# Editing a nanobody against a BrnT family toxin

A strand phenylalanine stood out at this site on a BrnT family toxin from Microcystis, between a polar loop and a helical stretch rich in arginine and lysine. The binder was a nanobody, numbered here sequentially rather than by an antibody scheme. All structures and binding outcomes below were computed, and none was measured.

Target sequence: MKYEWDQDKSDANLEKHGLSFEDAPLVFGGKCVTFEDSRFVYGEIRYITLGKLKGRVVLIVHTPRSNKTRIISMRKANNREQKIYQKRLEEN

Starting nanobody: QVQLVESGGGLVQPGRSLRLSCAASGYDIEIHTSAWYRQAPGKQRELVASINPLDNTNYADSVKGRFTISRDNGKNTVYLQMNSLKPEDTAVYYCNVGYGKYWGQGTQVTVSS

Predicted structure:
Amino acid sequence: MKYEWDQDKSDANLEKHGLSFEDAPLVFGGKCVTFEDSRFVYGEIRYITLGKLKGRVVLIVHTPRSNKTRIISMRKANNREQKIYQKRLEEN
Amino acid sequence: QVQLVESGGGLVQPGRSLRLSCAASGYDIEIHTSAWYRQAPGKQRELVASINPLDNTNYADSVKGRFTISRDNGKNTVYLQMNSLKPEDTAVYYCNVGYGKYWGQGTQVTVSS
């Protein structure tokens, strides 16, 4: 899987959330829980993925582009999102 | 082992309201996306509304502003509040969880004078 992003947005995301999009491949390389992001109608399908980065659950917004995954945003998961992630992993 | 039981369908006059319920057992709707679909005679099953575990909702254009999907995690139940019903809303309504994985038996909604 190949990844892409707007570098200015990655830099802003690092400033705002302490997370660089450069770390998204590490999150996708582990166990993930993914939902469709129905809050946005932008002429493209967007997804929300919960996964781990360096021991913390993070949330990544992304969209498919041809043969790549475009990273839109990354942030730390809140308590409810962390619980959803853990419960989904325990279901298996 | 997973069961979805819809209820709340019926025959109503245009302009009236119905509330559909889908009680799930054997599957935790708090951590999975739930949806309502409908199928009218001779038509394809279509998405009406969905709600994911983060409470993001989506609605078909034909029902926006009239229908509301909601969830009660304590009762493991998803709802569809249907207001201002029209004859075009006549269909069998199906509860779905897990992005098509599990389906209820359906409940008939008929809107007619």

Each variant was compared with the parent sequence, the best design up to that point. Edited residues always belonged to the binder.

## 1. P53F

Pro53 in CDR2 rested against target Phe35 and Ile84, and its backbone hydrogen-bonded to target Arg80. The predicted outcome of P53F was a greatly destabilized complex. No reliable pose emerged, perhaps because phenylalanine was too bulky or the loop needed proline's rigidity.

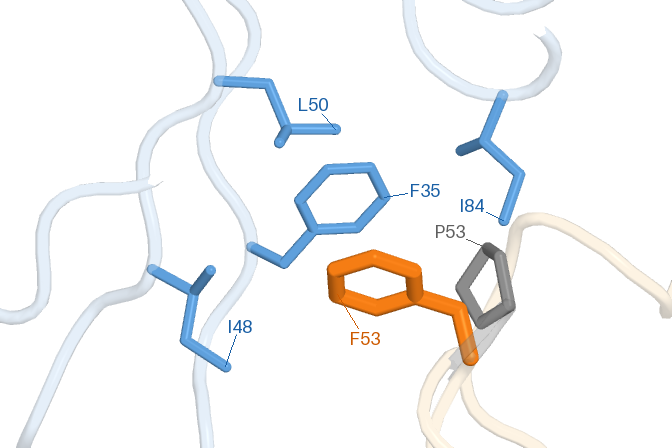
P53F with target Phe35, Ile48, Leu50 and Ile84; close-ups show old side chains in gray, new ones in orange and target residues in blue. In every panel, a dashed line is a polar contact in that particular model; the description keeps to bonds found in a majority of the models.

## 2. E30W and T33V

In CDR1, Glu30 formed a salt bridge with target Lys87, and Thr33 grazed target Phe35. The change was predicted to be roughly neutral for binding, so it was not kept. Trp30 lay along target Lys83, Ile84 and Lys87, while Val33 still only grazed Phe35. New packing may have offset the lost charge pair.

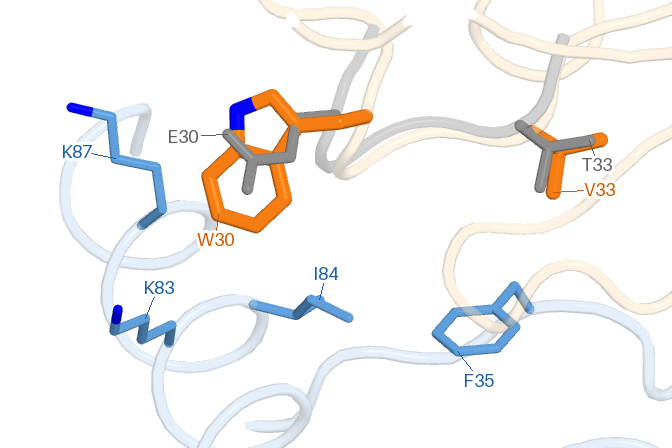
E30W and T33V with target Phe35, Lys83, Ile84 and Lys87.

## 3. E30Y and N52D

Glu30 paired with target Lys87, and Asn52 in CDR2 hydrogen-bonded to the backbone of target Glu36. In the model, this variant engaged the target far less strongly than the parent sequence, with no trustworthy pose. Aspartate lacks asparagine's amide donor and would bring negative charge near target Glu36 and Asp37, though E30Y may also have contributed.

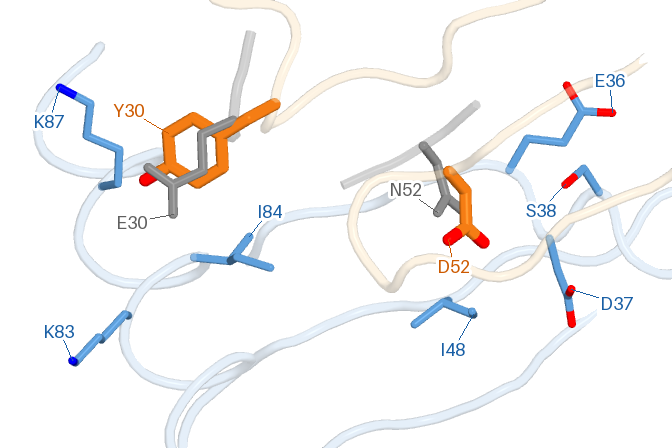
N52D and E30Y with target residues including Glu36, Asp37 and Lys87.

## 4. L54I and N56H

In CDR2, Leu54 touched target Ile48, and Asn56 leaned on target Arg39. Together the edits improved predicted binding, and the variant became the parent sequence. Ile54 reached target Phe35 and Glu81 as well as Ile48, and His56 hydrogen-bonded to target Asp37. Broader packing, the new polar bond or both could explain the gain.

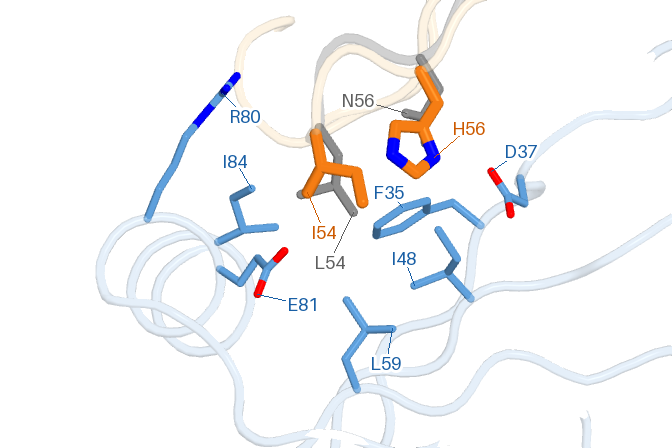
L54I and N56H with target residues including Phe35, Asp37, Ile48 and Glu81.

## 5. H56N and Y99L

His56 bonded to target Asp37, while Tyr99 in CDR3 contacted target Phe35 and Glu36, hydrogen-bonding to the latter's backbone. Grafting both edits onto the parent sequence loosened its predicted grip. Asn56 returned to Arg39, and Leu99 kept only packing against Glu36. Hydrogen bonds were lost at both positions, so either could have been responsible.

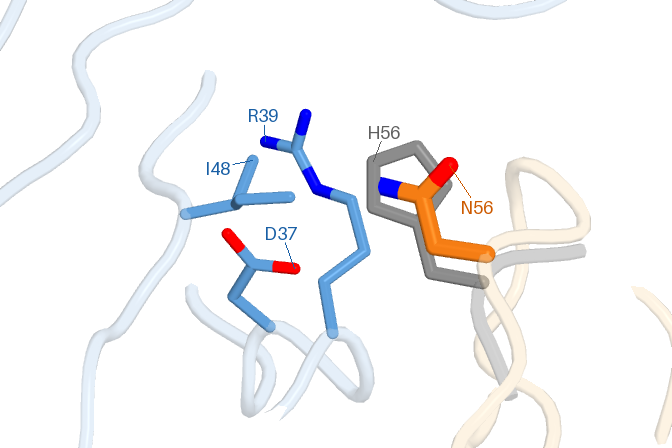
H56N with target Asp37, Arg39 and Ile48.

## 6. P53F and I54N

Pro53 and Ile54 shared target Phe35, with Pro53 also meeting target Ile84 and Arg80, and Ile54 target Ile48 and Glu81. The computed outcome was a severely destabilized complex, without a dependable pose. P53F alone had done the same earlier, so the effect of a polar residue at 54 stayed unknown.

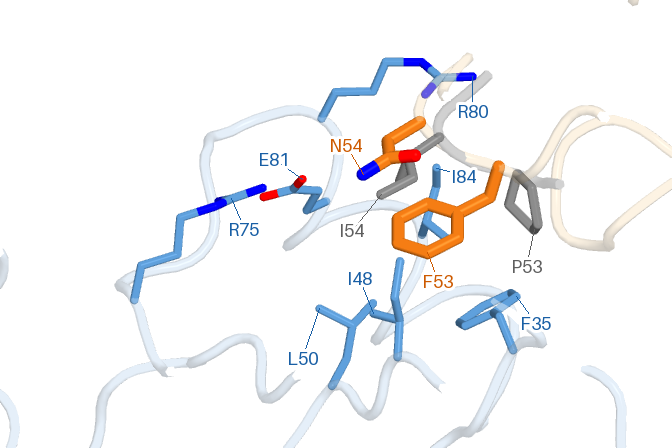
P53F and I54N with target residues including Phe35, Ile48 and Ile84.

## 7. H32M, N58E and Y59L

His32 in CDR1 lay against target Arg88 and hydrogen-bonded to target Glu91. In CDR2, Asn58 touched target Phe40, and Tyr59 had no stable partner. The change was predicted to hurt binding badly. Met32 retained only Arg88, Glu58 moved to target Ser38, and Leu59 brushed Phe40. Losing the Glu91 bond was one plausible cost, and adding a charge beside the loop another.

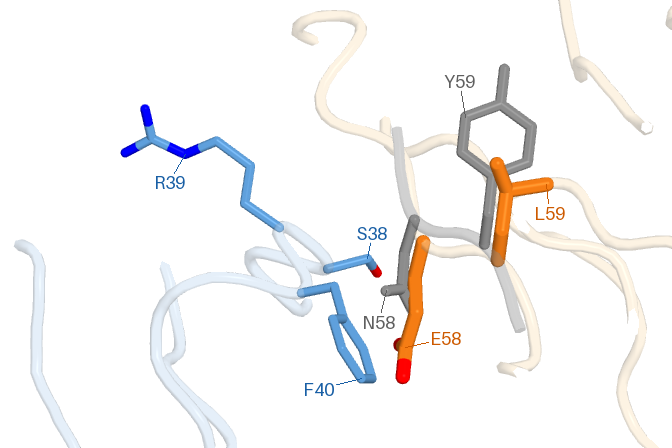
N58E and Y59L with target Ser38, Arg39 and Phe40.

## 8. D28Y, I54V and N58W

Asp28 in CDR1 skimmed target Lys87, Ile54 contacted target Phe35, Ile48 and Glu81, and Asn58 touched target Phe40. This variant was predicted to engage the target less strongly than the parent sequence. Neither new aromatic residue found a lasting partner, and the shorter Val54 lost Ile48, suggesting that contact was given up with nothing in return.

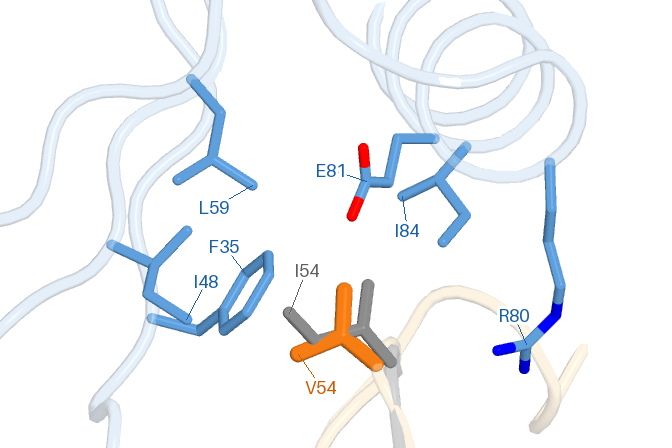
I54V with target residues including Phe35, Ile48 and Glu81.

## 9. E30V and N58S

Glu30 held its salt bridge to target Lys87, and Asn58 touched target Phe40. The edits had little effect on predicted binding and were not kept. Val30 made no consistent contact, and Ser58 settled against target Ser38. The salt bridge again appeared dispensable, as surface charge pairs often are.

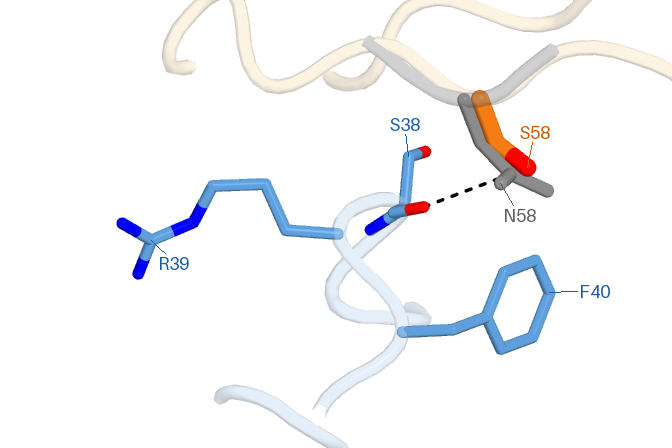
N58S with target Ser38, Arg39 and Phe40.

## 10. I54F and Y99M

Ile54 sat against target Phe35, Ile48 and Glu81, and Tyr99 against target Phe35 and Glu36. Grafting the edits onto the parent sequence left its modelled grip about the same, and neither was retained. Phe54 added target Leu50, but Met99 only skimmed Glu36. Binder Asn52, Pro53 and Asp55 also lost contacts, so gains and losses may have cancelled.

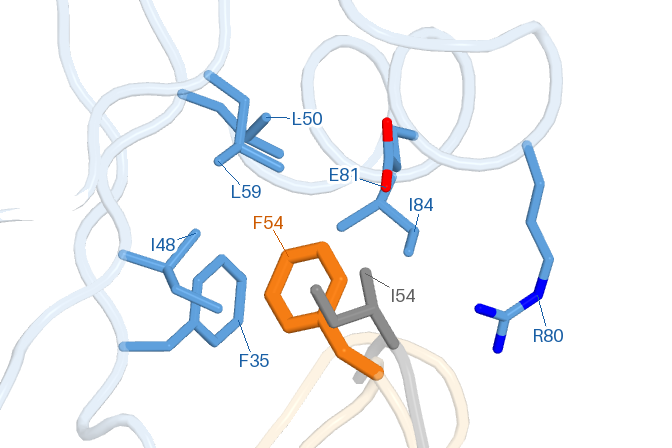
I54F with target residues including Phe35, Ile48, Leu50 and Glu81.

## 11. E30Q, I31Y and Y99S

Glu30 paired with target Lys87, and Tyr99 contacted target Phe35 and Glu36. Ile31 in CDR1 lay on target Ile84, Lys87 and Arg88, with a backbone hydrogen bond to Arg88. The predicted outcome was a more stable complex, making this the new parent sequence.

Gln30 hydrogen-bonded to target Arg80, and Tyr31 kept isoleucine's contacts while adding target Lys83. Ser99 had no steady partner, and binder Asp55 lost its salt bridge to Arg80. An aromatic ring suits the long aliphatic stems of lysine and arginine, so the gain probably came from CDR1, although no edit was isolated.

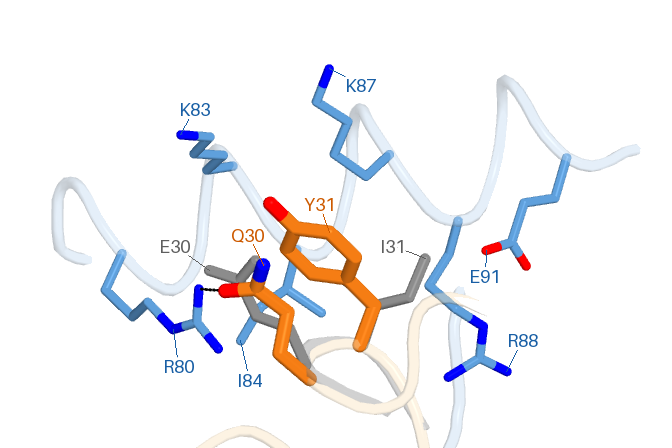
I31Y and E30Q with target residues including Arg80, Lys83, Ile84, Lys87 and Arg88.

## 12. Y31R and N58I

Tyr31 covered target Lys83, Ile84, Lys87 and Arg88, and Asn58 touched target Phe40. The change was predicted to be very damaging to binding. No credible pose remained. Arginine may have been repelled by the basic helix, though Ile58 could also have crowded the target loop.

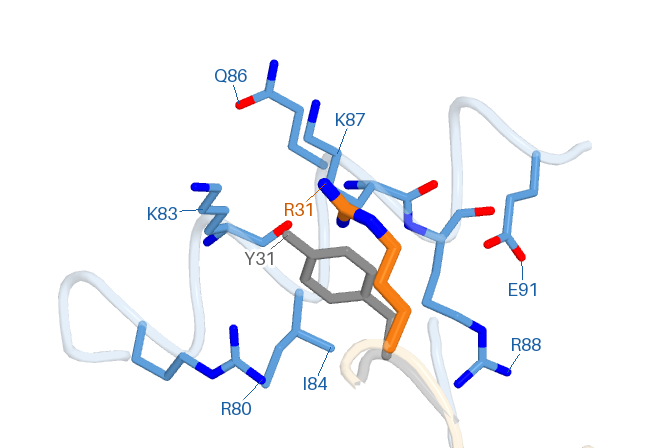
Y31R laid onto the earlier design's pose, with target residues including Lys83, Lys87 and Arg88.

## 13. P53F

In the current parent sequence, Pro53 still met target Phe35, Ile84 and Arg80. The P53F variant was predicted to engage the target much less strongly. The pose was again unresolved, suggesting that the intervening edits had made no room for phenylalanine.

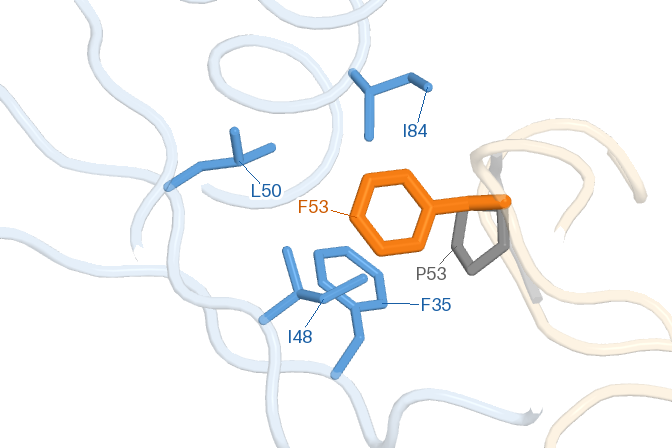
P53F with target Phe35, Ile48, Leu50 and Ile84.

## 14. Y31E and H32Q

Tyr31 lay along the target's basic helix, and His32 contacted target Arg88 and Glu91. The edits sharply weakened predicted binding. The pose shifted: Glu31 kept the backbone bond to Arg88 but lost the packing and sat near like-charged Glu91, while Gln32 only brushed target Thr34, Phe35 and Glu36. Binder Asn52 also lost its hold on that strand. The helix apparently needed nonpolar cover more than an opposite charge.

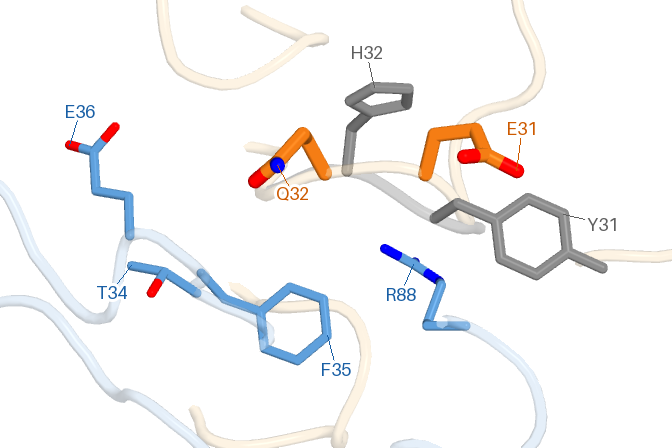
Y31E and H32Q, with the old binder laid onto the new pose, beside target Thr34, Phe35, Glu36 and Arg88.

## 15. N52Y

Asn52 touched target Phe35 and hydrogen-bonded to the backbone of target Glu36. Grafting N52Y onto the parent sequence greatly loosened its predicted grip. The model found no convincing pose. Tyrosine was probably too large to reproduce the short amide's bond to the strand.

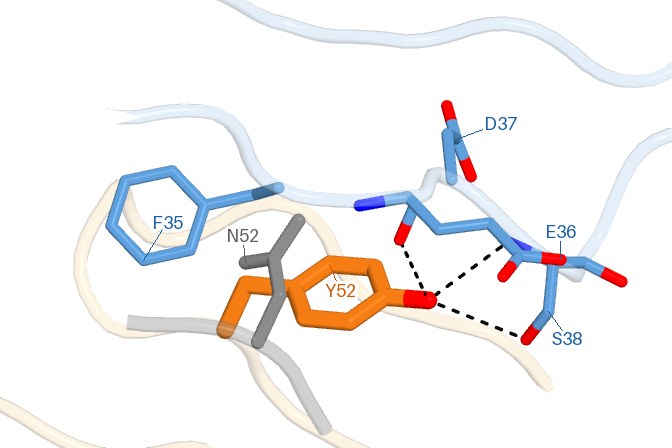
N52Y with target Phe35, Glu36, Asp37 and Ser38.

## 16. N58G

Asn58 rested on target Phe40. The computed outcome of N58G was a stabilized complex, and the variant became the parent sequence. Gly58 formed a backbone-to-backbone hydrogen bond with target Ser38. Binder Thr33 gained a bond to target Glu36, and framework Leu47 reached target Val41, while Pro53 lost target Arg80 and Ile54 lost target Ile48. Removing the side chain likely let the two backbones approach each other.

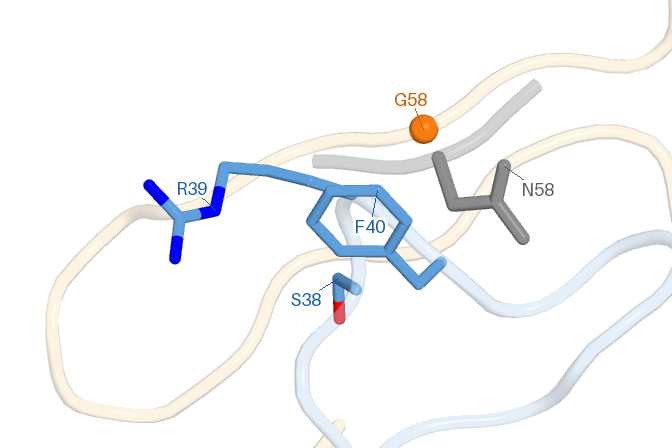
N58G with target Ser38, Arg39 and Phe40.

## 17. N52S and P53W

Asn52 now hydrogen-bonded to target Glu36 and Ser38, and Pro53 sat against target Phe35 and Ile84. The change was predicted to hurt binding severely, leaving no reliable pose. Tryptophan probably fitted no better than phenylalanine, and serine may have been too short to replace asparagine.

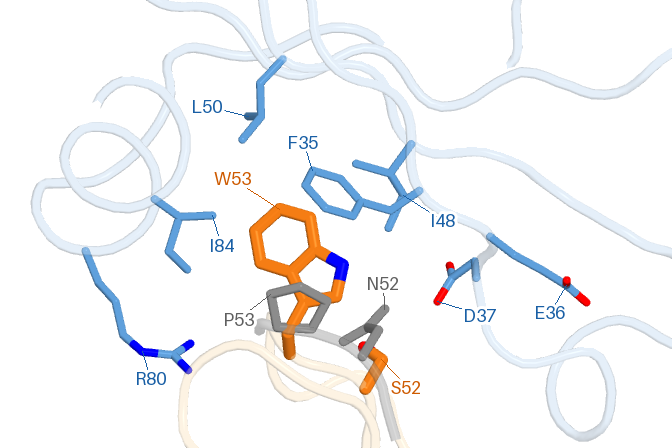
P53W and N52S with target residues including Phe35, Glu36 and Ile84.

## 18. Y31I, T33P and H56N

Tyr31 lay on the target helix, Thr33 bonded to target Glu36, and His56 to target Asp37 and Arg39. This variant engaged the target far less strongly in the model than the parent sequence. Ile31 still packed against the helix, but Pro33 only grazed target Phe35, and Asn56 merely leaned on Arg39. Binder Gln30 and Asn52 also lost hydrogen bonds. The thinner polar network was a likely cause, though it could not be traced to one edit.

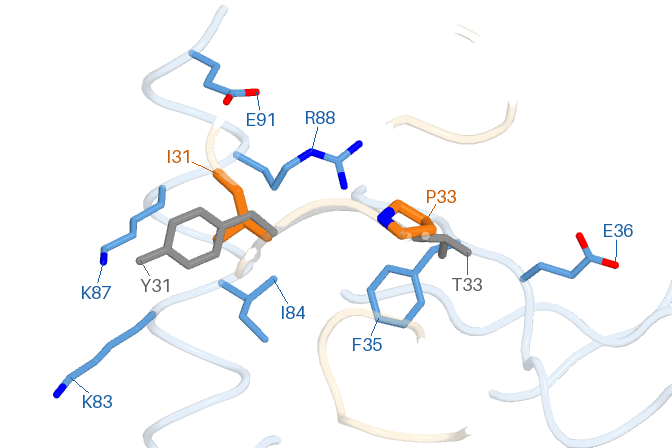
Y31I and T33P with target residues including Phe35, Glu36, Ile84 and Arg88.

## The final design and what the target wanted

Variant 16 was the best overall, carrying E30Q, I31Y, L54I, N56H, N58G and Y99S. It was predicted to bind far better than the start, with a confidently modelled interface.

Final nanobody: QVQLVESGGGLVQPGRSLRLSCAASGYDIQYHTSAWYRQAPGKQRELVASINPIDHTGYADSVKGRFTISRDNGKNTVYLQMNSLKPEDTAVYYCNVGSGKYWGQGTQVTVSS

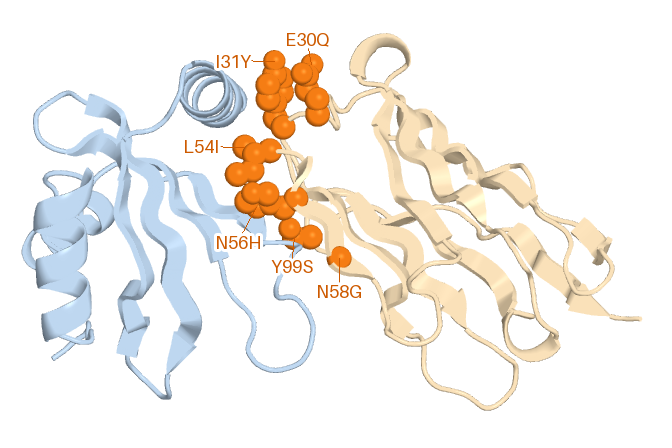
The final complex, with the target pale blue, the binder pale orange and side chains that differ from the start as orange spheres.

At the centre, the predictions favored compact Pro53 and hydrophobic Ile54 against target Phe35, with the amide of Asn52 bonded to the Glu36 backbone. Along the target's polar loop, they favored hydrogen bonding: His56 to Asp37 and Arg39, and the bare backbone of Gly58 to Ser38. Binder Thr33 and Ser99 also bonded to target Glu36, and framework Leu47 and Ala60 met target Tyr42.

On the target's helical side, the favored design had aromatic Tyr31 over Ile84, Lys87 and Arg88, flanked by polar Gln30 at Arg80 and His32 at Glu91. Salt bridges there appeared optional. The predictions argued most clearly against aromatic residues at binder positions 52 and 53. They also disfavored charge at 31, bulk at 58 and reverting His56, although that evidence came from combined edits.